# Designing a nanobody against a DUF3168 domain-containing protein

The target is a DUF3168 domain-containing protein: MKSLTNELQYKIVQILRNDKDVQSFVDKRIFDQVPEDASFPYISIGSFDITTTPYDCFEIEDVSIQIDVWSRSVGFVEMREISHAVRHCLHNKDFELPNNAAILFIHQISRELRDPDGLTSHAALTFNAVVQIR

The starting nanobody: QVQLQESGGGLVQPGGSLRLSCAASGSTLNIIIMGWYRQVPGKERELVATILVFGDTKFADSARGRFTISRGNAKNTVYLQMNNLKPEDTAVYYCWSQEVGRRGEQTWGQGTQVTVSS

Every structure and change in binding here is computed, not measured.

## Trial 1: D56W

Variant D56W shows a large predicted loss in affinity relative to the starting design, our incumbent until something beats it. The binder's CDR2 aspartate rests against target F58, hydrogen-bonds to Q132 and forms a salt bridge with R134. Bulky, neutral tryptophan cannot keep that bridge, which may be why no reliable complex emerges.

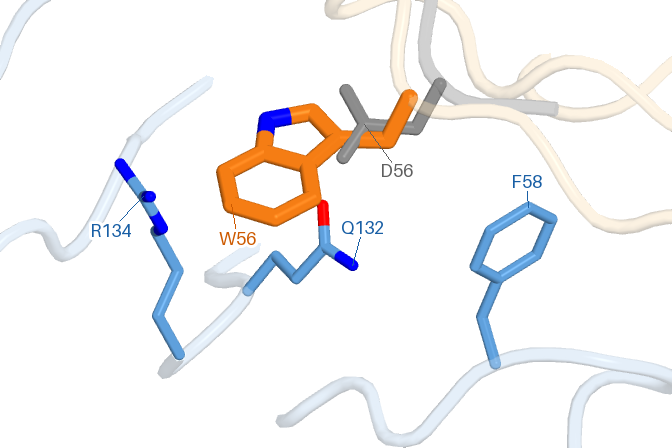
D56W near target F58, Q132 and R134, with the old side chain gray, the new one orange and target residues blue. The close-ups each come from a single predicted structure, whose polar contacts are dashed; the text follows the consensus of the predictions, so the two can differ.

## Trial 2: N30W and I33V

With N30W and I33V in place, predicted binding is weaker than the incumbent's. In CDR1, position 30 trades a hydrogen bond to target Q108 for packing against I106 and Q108, while the smaller V33 still reaches target F58. Binder Q98 also loses a hydrogen bond to the target backbone. Either substitution could be responsible.

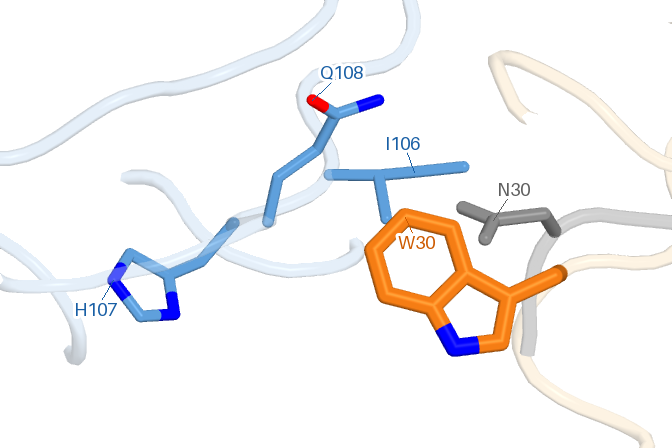
N30W beside target I106, H107 and Q108.

## Trial 3: L29Y, I51V and L52N

One would expect the L29Y, I51V, L52N variant to bind more tightly, and it becomes the incumbent. Where leucine only grazed target H91 and I106, Y29 packs against both and hydrogen-bonds to the H107 backbone. Binder N52 keeps target F58, gives up I60 and hydrogen-bonds to Q132. Position 51 stays peripheral. The new hydrogen bonds plausibly help, though no substitution is isolated.

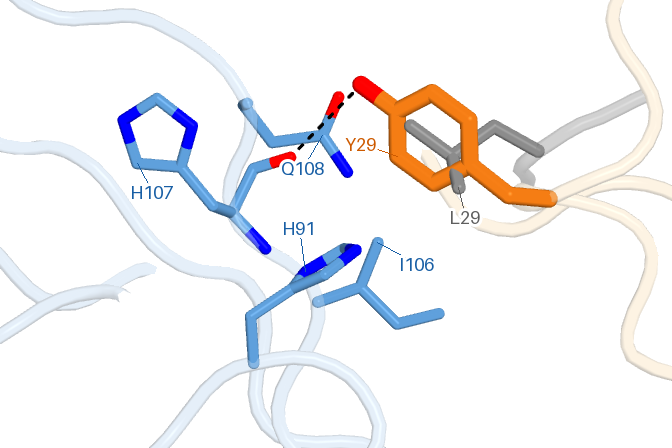
L29Y with target H91, I106 and H107.

## Trial 4: D56L and V100F

So here's the deal with D56L plus V100F: predicted binding is far worse. Leucine forfeits the salt bridge to target R134. In CDR3, phenylalanine keeps target N128 and V130 but exchanges D62 for I106. The missing charge is a reasonable suspect, although this pair cannot establish that.

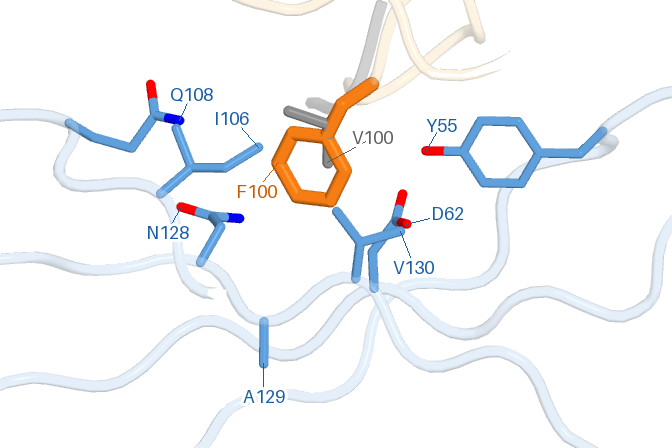
V100F among target D62, I106, N128 and V130.

## Trial 5: Y29M, I33K and V53P

In this model, Y29M, I33K and V53P leave the nanobody far worse at binding. No trustworthy pose remains to explain why. Chemically, methionine removes the ring beside target H91 and I106, lysine brings charge toward hydrophobic F58 and I60, and proline may distort CDR2 near target L104.

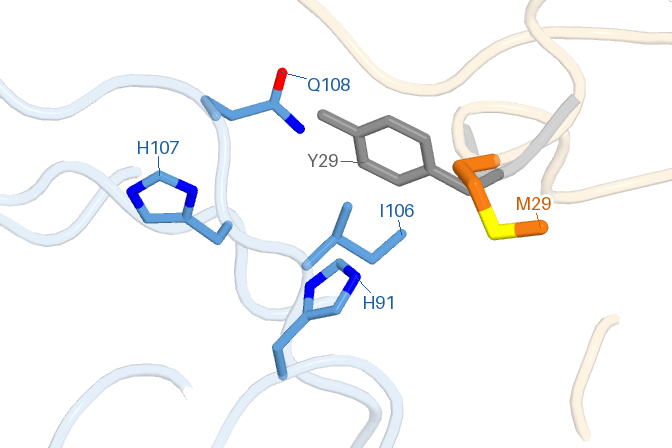
Y29M laid onto the earlier design's pose, near target H91, I106 and H107.

## Trial 6: I32V and N52D

The I32V, N52D variant shows a computed loss in affinity. The shorter V32 holds target Y55 and V130 but misses I60. Binder D52 reaches I60, yet loses asparagine's contact with target F58 and hydrogen bond to Q132. Aspartate's inability to donate a side-chain hydrogen bond may contribute.

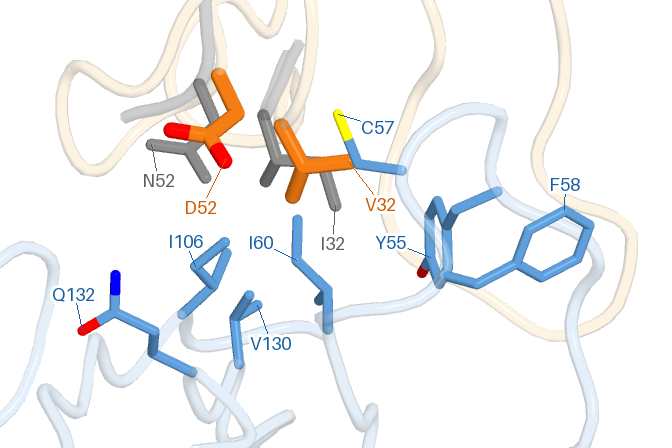
I32V and N52D around target Y55, F58, I60 and Q132.

## Trial 7: V53W and R103N

With V53W and R103N, modelled binding is stronger, and both carry forward. Tryptophan sits against target L104 as valine did, perhaps covering it better, while binder position 103 remains marginal. CDR1 contacts shift too: N30 moves its hydrogen bond from target Q108 to N92 and picks up I106, as binder Y29 loses packing.

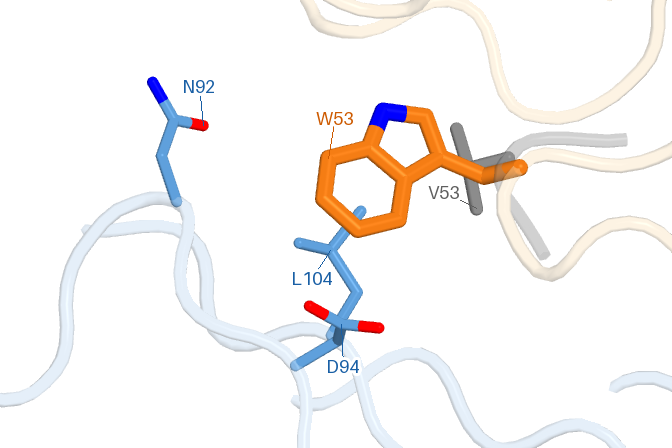
V53W beside target N92, D94 and L104.

## Trial 8: F54L, G101S and G104T

Expect F54L, G101S and G104T together to bind far more weakly than the incumbent. Binder F54 spans target D94, A102, I103, L104 and Q132. Leucine manages only A102 and R134, suggesting this strand surface suits a broad ring. In CDR3, S101 loses glycine's backbone hydrogen bond to target Y55, and T104 hardly engages.

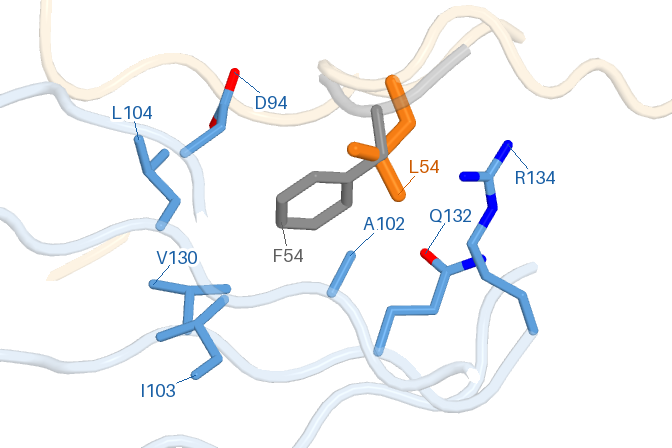
F54L facing target A102, I103, L104 and R134.

## Trial 9: D56E

Here's the deal with D56E: it is predicted to bind worse. Glutamate preserves the salt bridge to target R134 and the F58 contact, while other packing moves from R134 to Q132. Those contacts don't clearly explain the loss, but charge alone seems insufficient, and the longer side chain may fit less comfortably.

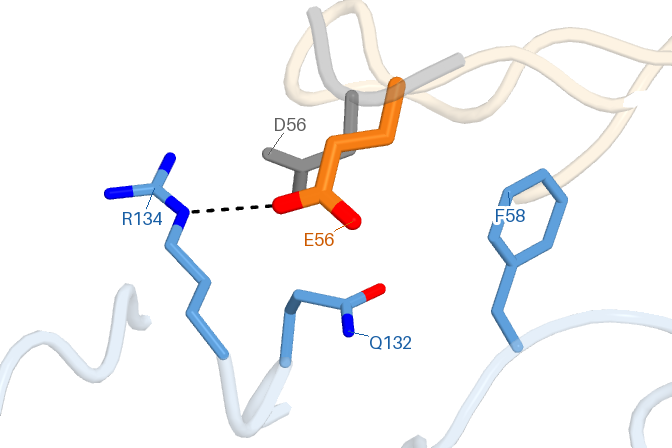
D56E with target F58, Q132 and R134.

## Trial 10: V100F

In this model, V100F alone improves binding, making it the new incumbent. Valine contacts only target V130, whereas phenylalanine also reaches D62, I106, Q108 and N128. That broader coverage apparently outweighs binder G101's lost hydrogen bond to target Y55. It also points toward D56L as the problem in trial 4, although the surrounding design has changed.

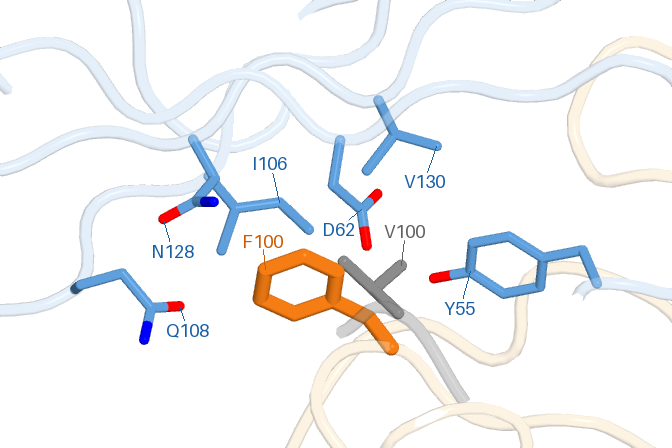
V100F against target D62, I106, Q108, N128 and V130.

## Trial 11: N52V and D56P

Pairing N52V with D56P brings a large predicted drop in affinity, with no dependable pose. The new side chains can supply neither the hydrogen bond to target Q132 nor the salt bridge to R134, and proline may also strain CDR2.

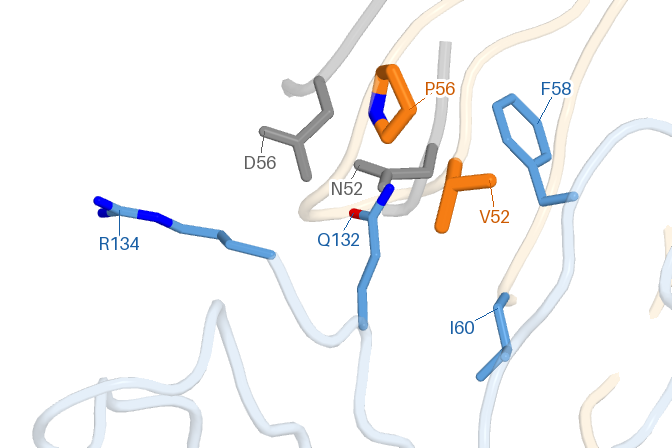
D56P and N52V near target F58, Q132 and R134.

## Trial 12: I33T and G101S

With I33T and G101S in place, computed binding is much weaker. Binder I33 nestles against target Y55, F58 and I60, while the smaller, polar threonine retains only F58. Binder S101 gains a backbone hydrogen bond to Y55, but N30 loses its hold on target N92, L104 and I106. Reduced CDR1 contact plausibly dominates.

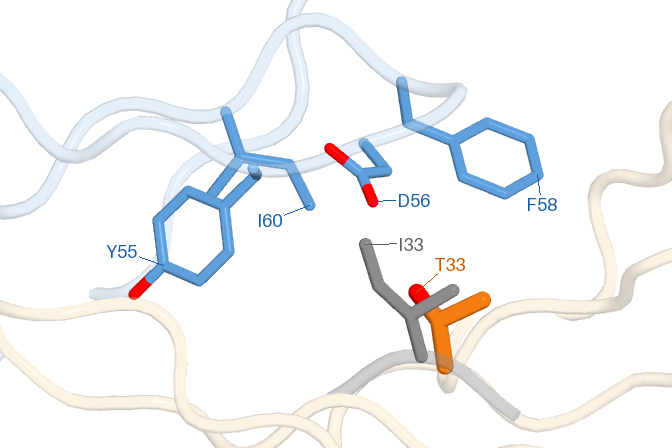
I33T beside target Y55, F58 and I60.

## Trial 13: T50K

One would expect T50K to bind more weakly than the incumbent. Threonine lies against C57 and F58 in a target loop, and lysine keeps only F58. Binder W96 and Q98 also lose interactions with target D56. Despite that nearby negative charge, a long, positive side chain seems to fit poorly.

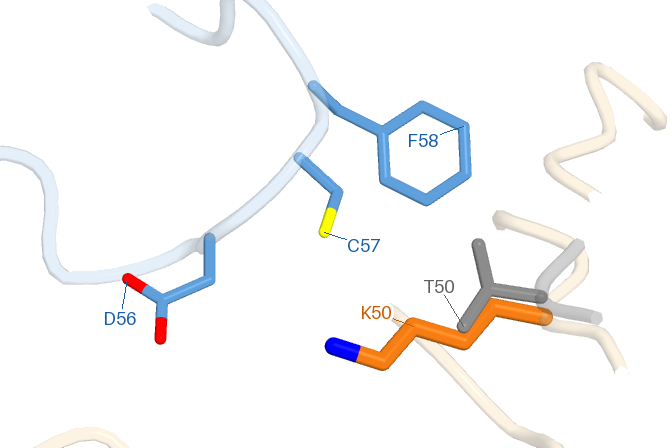
T50K at target D56, C57 and F58.

## Trial 14: N30L and Q98N

The story with N30L and Q98N is far worse predicted binding. Leucine preserves packing against target L104 and I106 but cannot hydrogen-bond to N92. Binder N98, one carbon shorter than glutamine, loses the hydrogen bonds to the target backbone at P54 and D56. Both substitutions remove polar anchors, so either may matter.

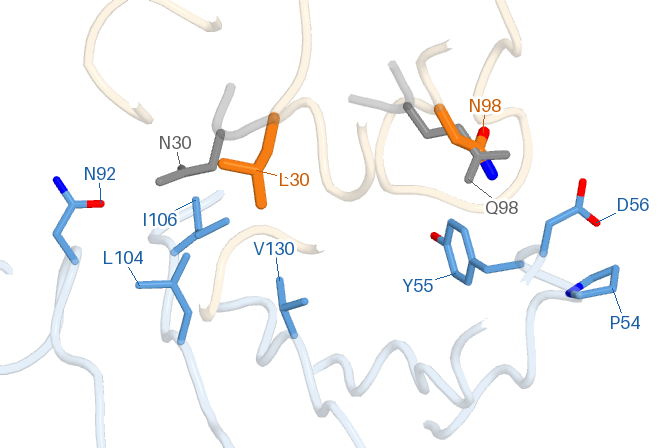
N30L and Q98N with target P54, D56, N92 and L104.

## Trial 15: F54Y and G101S

In this model, F54Y and G101S leave the binder much worse off. Tyrosine hydrogen-bonds to target E96 but abandons I103, L104 and Q132, and binder N30 again loses its contacts. The hydroxyl may draw the ring out of place, though serine's share is unknown.

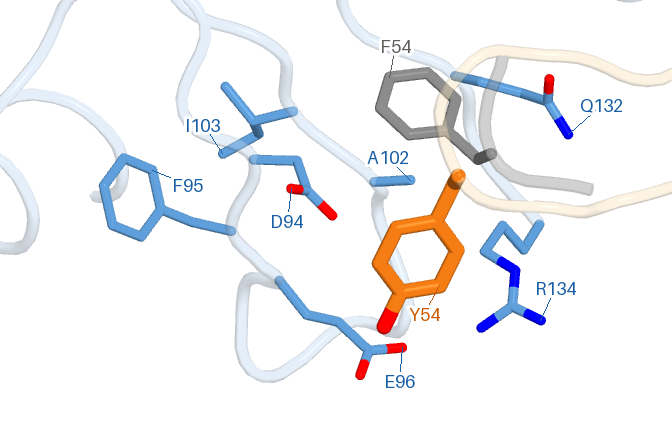
F54Y near target E96, A102, I103 and R134.

## Trial 16: Y29A, N30S and F100Y

Combining Y29A, N30S and F100Y gives a large computed affinity loss. The smaller CDR1 side chains shed packing against target L104, I106 and Q108, though serine still bonds to N92. Binder Y100 gains a hydrogen bond to target N128 but loses D62 and Q108. The polar contacts apparently cannot offset the missing packing.

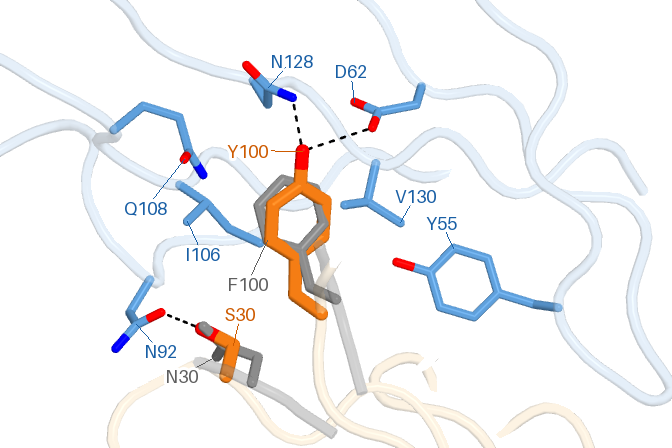
F100Y and N30S among target N92, I106, Q108 and N128.

## Trial 17: Y29E, V51A and G101S

With Y29E, V51A and G101S, predicted binding is far weaker. Glutamate gives up tyrosine's contacts with target I106 and Q108 and merely brushes N92. Binder positions 51 and 101 stay at the fringe. Binder N30 disengages, as in every G101S variant so far, so serine may act indirectly.

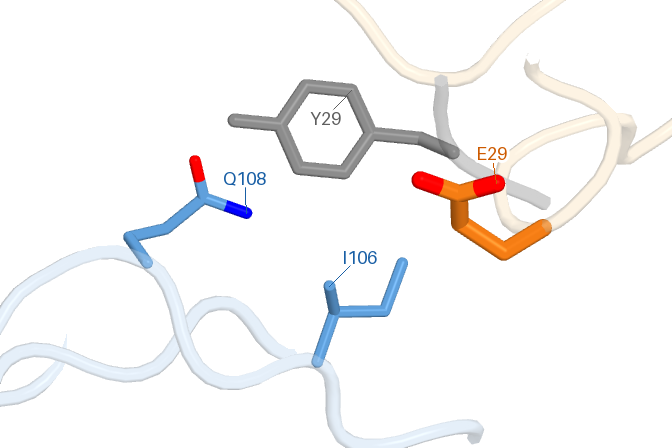
Y29E beside target I106 and Q108.

## Trial 18: N30G, N52L and Q106E

Expect the N30G, N52L, Q106E variant to bind far more weakly. The replaced binder residues hydrogen-bond to target N92, Q132 and D56, respectively. Glycine and leucine lack polar side chains, and glutamate could repel target D56, but without a credible pose this remains inference.

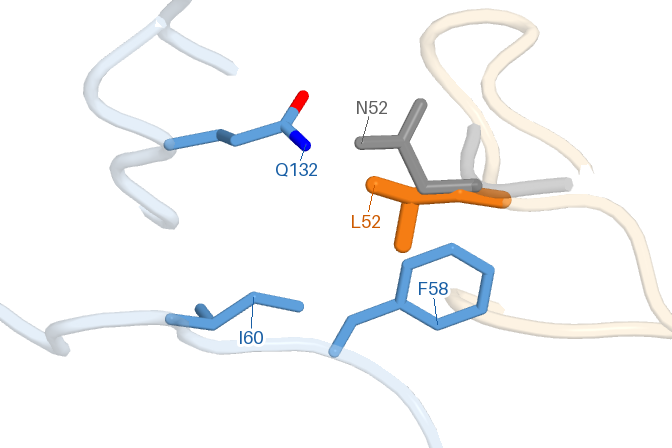
N52L near target F58, I60 and Q132.

## What the predictions favor

The best design comes from trial 10 and carries L29Y, I51V, L52N, V53W, V100F and R103N. Its interface is confidently modelled, and it is predicted to bind far better than the start.

Its sequence: QVQLQESGGGLVQPGGSLRLSCAASGSTYNIIIMGWYRQVPGKERELVATVNWFGDTKFADSARGRFTISRGNAKNTVYLQMNNLKPEDTAVYYCWSQEFGRNGEQTWGQGTQVTVSS

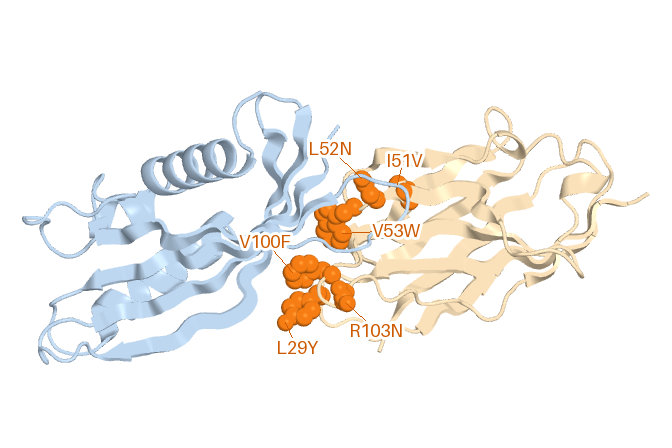
The final complex, with the target pale blue, the binder pale orange and side chains that differ from the start as orange spheres.

Across the target's strands, the predictions favor aromatic binder residues: F100 over target I106, N128 and V130, F54 over A102 through L104, W53 against L104, and Y29 beside I106 and Q108. Only F100's benefit is isolated. Around target Y55 through I60, they favor hydrophobic isoleucines at binder positions 32 and 33 and a compact threonine at 50.

The preferred polar anchors seem to depend on reach as well as chemistry. Binder D56 pairs with target R134, and even glutamate fares worse. Amides supply hydrogen bonds: binder N30 to target N92, binder N52 to target Q132, and binder Q98 to the target's loop backbone.

The predictions argue against replacing binder D56 or putting lysine at 50. More tentatively, since these changes come in combinations, they disfavor CDR2 prolines, smaller or charged CDR1 contact residues, tyrosine at 54 or 100, and serine at 101.